# Mutating a minibinder against a Chloroflexota transcriptional regulator

The target is a transcriptional regulator from a Chloroflexota bacterium, possibly just one domain of it.

Target sequence: MTTGDNPMPTMTEMNSDTRQELIDRLKRIEGQARGIQKMIDDGRDCEQVMTQIAALKAATHALSGEMLEAWTIFCMSHPDRFASPEVAARKMVDLVVKNSR

Starting minibinder: PLSEEEIYEIYDEYLKRFLEAKTVDEKIKVIGELVEAFKGNPNVAKVFNTYLYYALLYQIKDEEEKKKAKEAYKKFRKIIKEFEKALA

Every structure and binding outcome here comes from a computed prediction, and none is measured.

1. The first mutation is N43Q, made in the starting design, which serves as the parent sequence until a mutant outranks it. Binder Asn43, on helix 3, hydrogen-bonds to target His61 and Ser64 and rests against Gly65. The predicted outcome is a loss of binding. Gln43 keeps those bonds, but binder Tyr8 and Tyr11 lose contact with target Val97 and Val93, respectively. The longer side chain may shift how the binder sits.

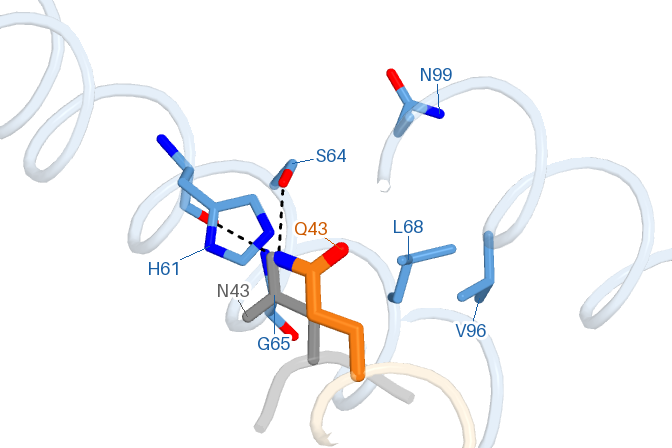
Binder mutation N43Q near target His61, Ser64 and Gly65, with the old side chain gray, the new one orange and target residues blue. The close-ups each come from a single predicted structure, whose polar contacts are dashed; the text follows the consensus of the predictions, so the two can differ.

2. Next comes V47W+F48M, also on helix 3. Binder Val47 nestles among target Leu68, Met92 and Val96, while its neighbor Phe48 touches target Val93. The pair is predicted to impair binding severely. The mutant cannot be placed reliably on the target. Tryptophan may be too bulky for the space valine fills, although this mutant alone cannot separate the two mutations.

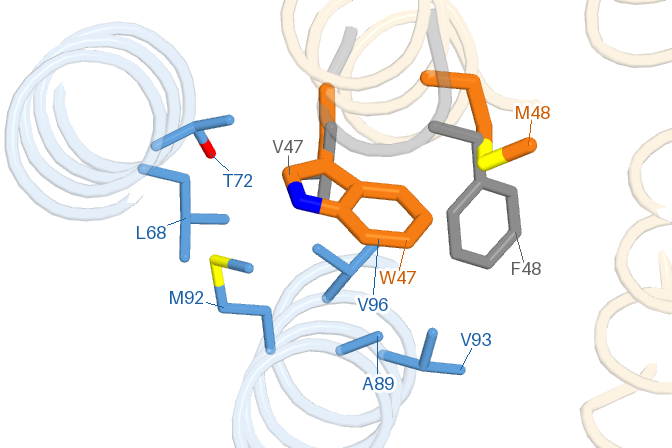
V47W+F48M with target Leu68, Met92, Val93 and Val96.

3. In K46R+T50N, binder Lys46 starts out against target Gly65 and Glu69, with a salt bridge to Glu66, and binder Thr50 lies against target Thr72 and Ile73. Together, these mutations are predicted to weaken binding greatly. No dependable arrangement of the complex emerges. Asparagine's polar amide may suit the greasy Ile73 surface poorly, but the arginine could also contribute.

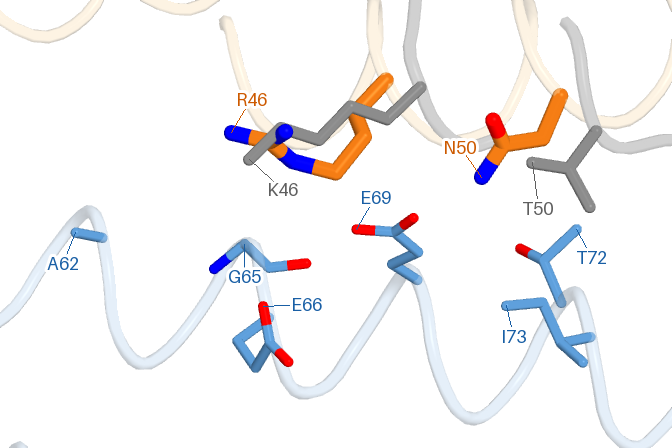
K46R+T50N with target Glu66, Glu69, Thr72 and Ile73.

4. E4Q removes a charge from helix 1, where binder Glu4 touches target Val97 and forms a salt bridge with Arg101. Predicted binding holds steady. Gln4 keeps the Val97 contact and gives up the bridge, which suggests that this ion pair contributes little. Water competes well for exposed charges, so such pairs are often dispensable. The parent sequence stays the same.

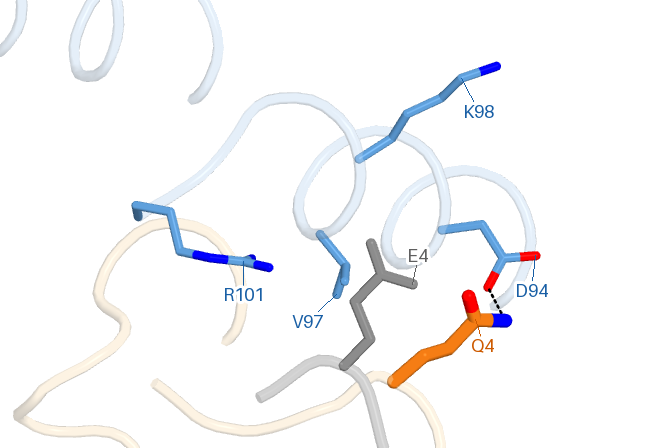
E4Q with target Val97 and Arg101.

5. V47W now appears alone, replacing the binder valine that meets target Leu68, Met92 and Val96. The computed outcome is a large loss of binding. Again the binder finds no trustworthy position, so this mutation is enough to account for the result of mutant 2. A hydrophobic side chain must also fit, and an indole ring probably holds the helices apart here.

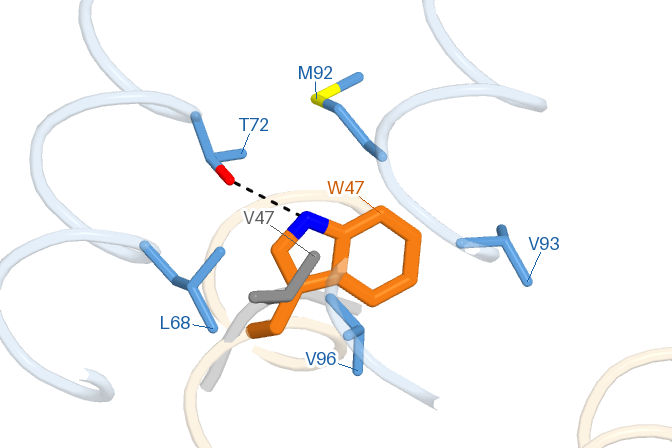
V47W with target Leu68, Met92 and Val96.

6. A69V alters a helix 4 residue of the binder that has no consistent contact with the target. It is expected to make no real difference to binding. Val69 does not engage the target either, so the added methyl groups apparently have nothing to offer the interface.

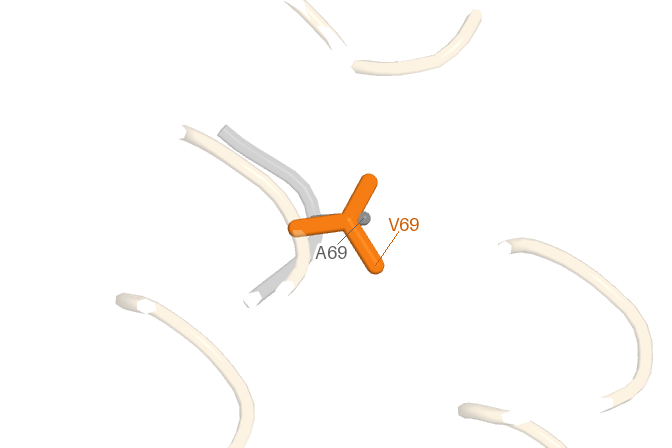
A69V in the binder, with no target residue near enough to draw.

7. Y73L replaces binder Tyr73, a helix 4 residue that only grazes target Glu69 and Ile73. The mutation is predicted to weaken binding. Leu73 makes no lasting contact with the target. Losing so light a touch hardly explains the result, though the ring might help support nearby binder side chains.

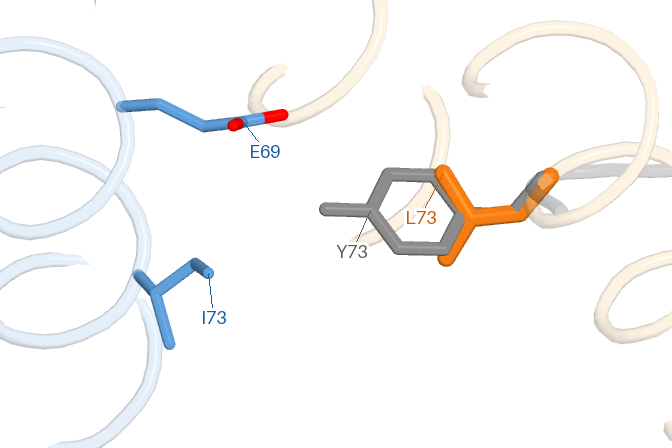
Y73L with target Glu69 and Ile73.

8. Y54L concerns binder Tyr54, which lies across target Ile73 and Met76 from helix 3. For this mutant, modelled binding is lower. Leu54 reaches the same residues, and binder Thr50 even gains a hydrogen bond to target Glu69. Having the same neighbors need not mean fitting equally well, and a broad aromatic ring may cover this patch better than leucine can.

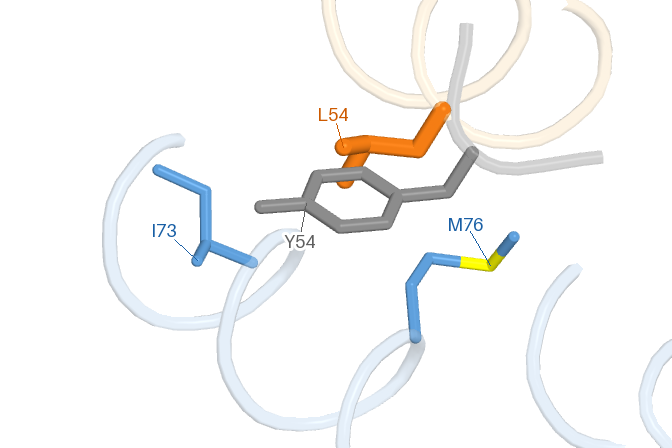
Y54L with target Ile73 and Met76.

9. V47Q puts a polar side chain where binder Val47 contacts target Leu68, Met92 and Val96. The expected outcome is a large loss of binding. The complex is too uncertain for its contacts to be read. Glutamine is longer than valine and would bring an amide among groups that offer it few hydrogen bonds. Taken with V47W, this suggests a site that wants something compact and nonpolar.

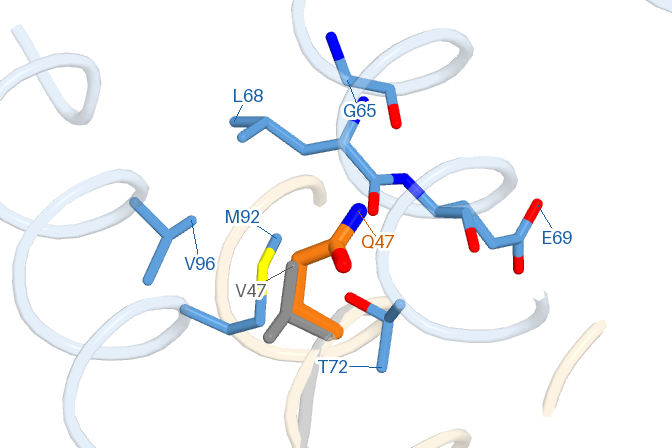
V47Q, laid onto the parent sequence's pose, with target Leu68, Met92 and Val96.

10. V44T swaps a methyl for a hydroxyl in binder Val44, which sits against target Val96 on the target-facing side of helix 3. It probably makes no difference to predicted binding. Thr44 has nearly the same shape and preserves the contact. This position may be exposed enough to accept a polar group.

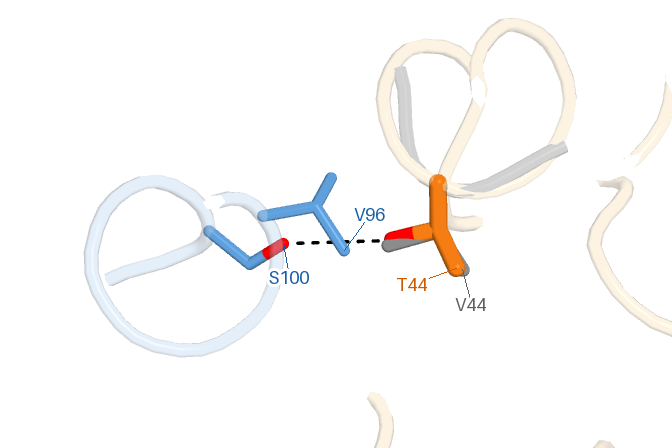
V44T with target Val96 and Ser100.

11. N43Q+Y51M changes binder Asn43, hydrogen-bonded to target His61 and Ser64, and binder Tyr51, which leans on target Met76 and Ala89 from helix 3. The pair is predicted to leave binding as it is. Gln43 loses the Ser64 bond but reaches Leu68, while Met51 keeps tyrosine's partners and adds Val93. Since N43Q alone ranks lower, the flexible methionine seems to compensate. Neither mutation is carried forward.

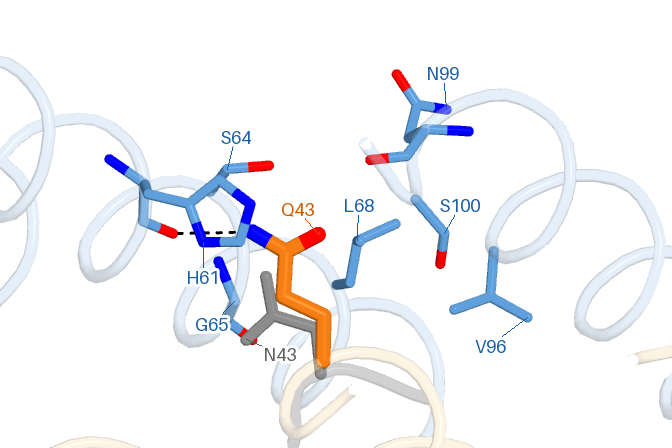
N43Q with target His61, Ser64, Gly65 and Leu68.

12. R77Y replaces binder Arg77, which extends from helix 4 to form a salt bridge with target Glu69. Here, computed binding is lower. Tyr77 touches Glu69 and hydrogen-bonds to Glu66, but it carries no charge, and binder Lys46 also loses contact with Glu69. A positive side chain probably complements these glutamates better than a neutral hydrogen-bond donor does.

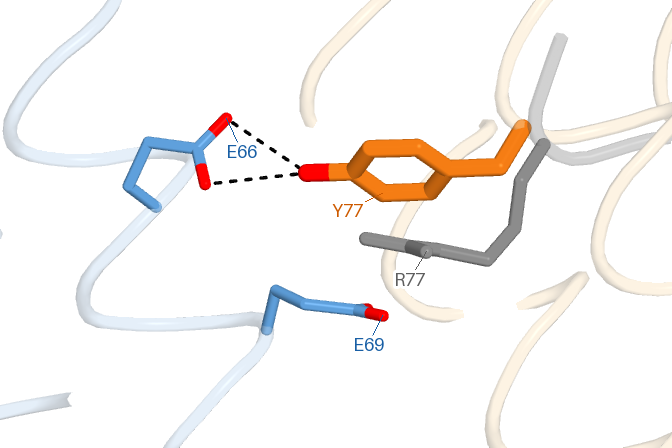
R77Y with target Glu66 and Glu69.

13. F48I+Y54W changes binder Phe48, which contacts target Val93, and binder Tyr54, which covers target Ile73 and Met76. The predicted outcome is no real change in binding. Ile48 only brushes Val93, while Trp54 keeps Met76 and trades Ile73 for Ser77. This fits a preference for an aromatic ring at position 54, although opposing effects of the two mutations could be cancelling.

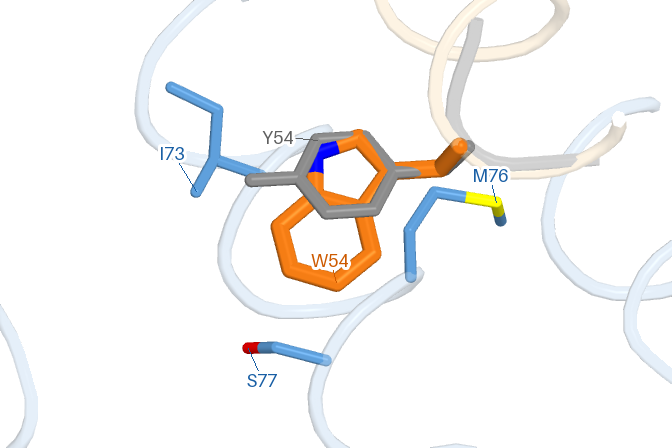
Y54W with target Ile73, Met76 and Ser77.

14. T50V exchanges the hydroxyl of binder Thr50, beside target Thr72 and Ile73, for a methyl. It is predicted to improve binding. Val50 keeps the same partners, binder Arg77 adds a salt bridge to target Glu66, and binder Tyr54 slips off target Ile73. Valine likely fills the same space without the cost of stripping water from a hydroxyl, which also fits the poor showing of the mutant with Asn50. The T50V mutant becomes the parent sequence.

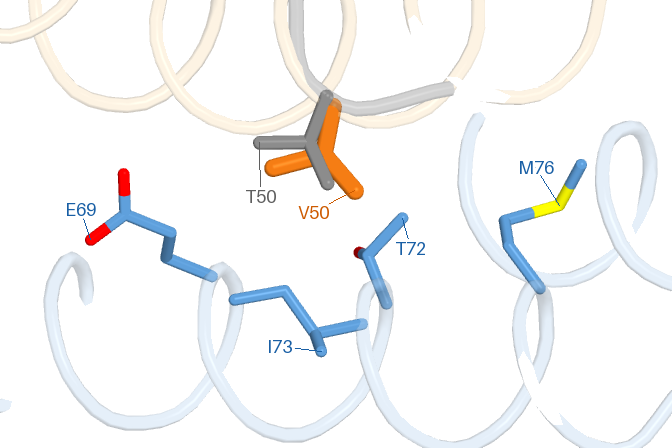
T50V with target Thr72 and Ile73.

15. V44M lengthens binder Val44, which in the new parent sequence only skims target Val96 and Ser100. The mutation is expected to leave binding about where it was. Met44 settles against target Val93 and Val96, but binder Val47 loses touch with target Leu68. Contact gained in one place may be offset in another. Val44 stays.

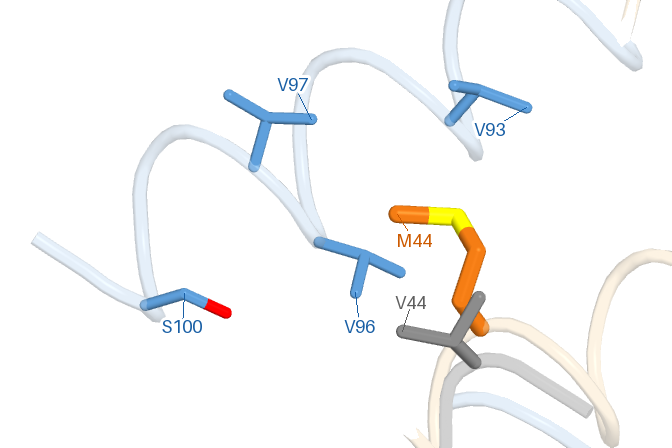
V44M with target Val93, Val96 and Ser100.

16. In Y8F+Y54L, binder Tyr8 on helix 1 begins against target Val93 and Val97, hydrogen-bonded to Asp94, and binder Tyr54 now rests on target Met76 and Ser77. For this pair, predicted binding is much lower. Phe8 loses Asp94 and Val97 and meets Arg90, while Leu54 touches Ile73 and Met76. Binder Glu4 also ends up near the like charge of target Asp94. Y54L was already unfavorable in the earlier parent sequence, so the missing Tyr8 hydroxyl cannot be singled out as the cause.

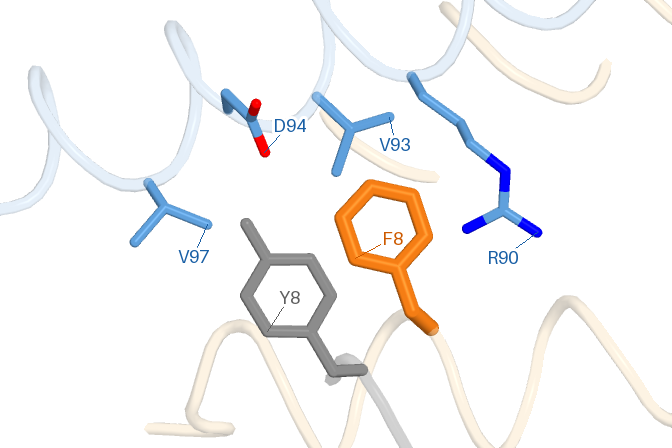
Y8F with target Arg90, Val93, Asp94 and Val97.

17. V44Y+K46R enlarges binder Val44, lightly touching target Val96 and Ser100, and binder Lys46, which bridges to target Glu66 and lies along Gly65 and Glu69. The modelled outcome is a loss of binding. Tyr44 spreads over target Val93, Val96 and Val97, and Arg46 bridges to both glutamates. However, binder Ile7 and Tyr8 lose target Val97, and binder Tyr11 loses Val93. The new ring may crowd helix 1 away, though neither mutation is tested alone.

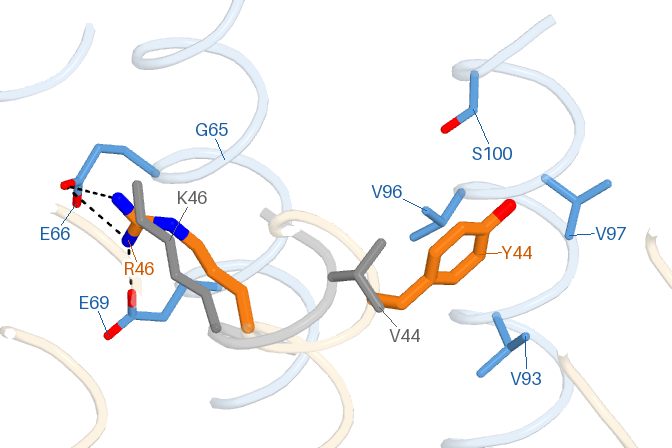
V44Y+K46R with target Glu66, Glu69, Val93, Val96 and Val97.

18. Y8E+Y51V replaces two binder tyrosines. Tyr8 contacts target Val93 and Val97 and hydrogen-bonds to Asp94, while Tyr51 contacts target Met76 and Ala89. The pair is predicted to improve binding by a wide margin. Glu8 keeps Val97 but sits near the like-charged Asp94, and Val51 keeps only Ala89, so these contacts do not explain the gain. Elsewhere, binder Asp12 gains a salt bridge to target Arg90, binder Asn41 hydrogen-bonds to the backbone of target Ser100, and binder Tyr58 reaches target Pro79, although binder Arg77 loses target Glu66. Removing bulky rings may let the binder seat better, but neither mutation can be credited separately. Both are kept.

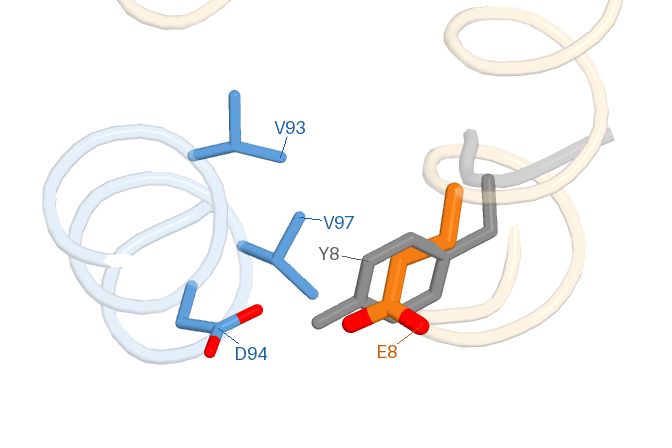
Y8E with target Val93, Asp94 and Val97.

The best design overall carries Y8E+T50V+Y51V. Its interface is modelled with confidence, and it is predicted to bind far better than the starting design.

Final sequence: PLSEEEIEEIYDEYLKRFLEAKTVDEKIKVIGELVEAFKGNPNVAKVFNVVLYYALLYQIKDEEEKKKAKEAYKKFRKIIKEFEKALA

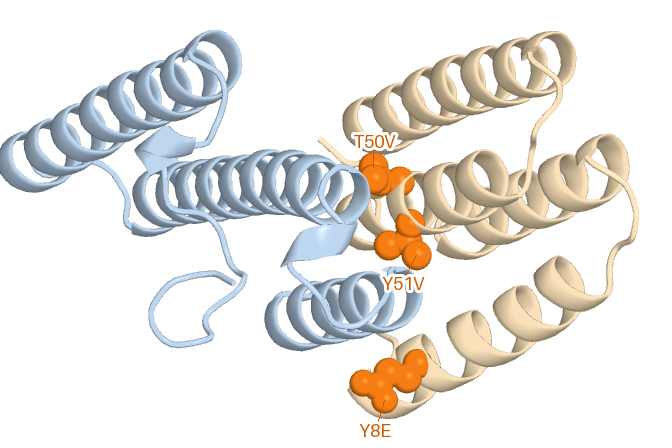
The whole final complex, with the target pale blue, the binder pale orange and the side chains that differ from the start as orange spheres.

For this target, the predictions favor a close-fitting, largely nonpolar face on binder helix 3. Position 47 is best kept compact and hydrophobic, as valine is against target Leu68, Met92 and Val96. Position 50 favors valine over threonine against target Thr72 and Ile73, and position 54 favors an aromatic ring over target Met76. Valine at 51, beside target Ala89, and glutamate at 8 are favored as a pair. Binder Ile7, Tyr11 and Phe48 cover the target's Val93, Val96 and Val97 patch.

Around this core, the predictions favor keeping binder Asn43 by target His61, Tyr73 on binder helix 4, and positive charge facing target Glu66 and Glu69, supplied by binder Lys46, Arg77 and Lys81. Binder positions 4 and 69 accept the conservative changes tried, and position 44 accepts threonine or methionine. The changes to avoid are bulky or polar side chains at 47, leucine at 54 or 73, and tyrosine in place of Arg77. Asparagine at 50, tyrosine at 44, arginine at 46 and phenylalanine at 8 also warrant caution, though each appears only in pairs predicted to weaken binding.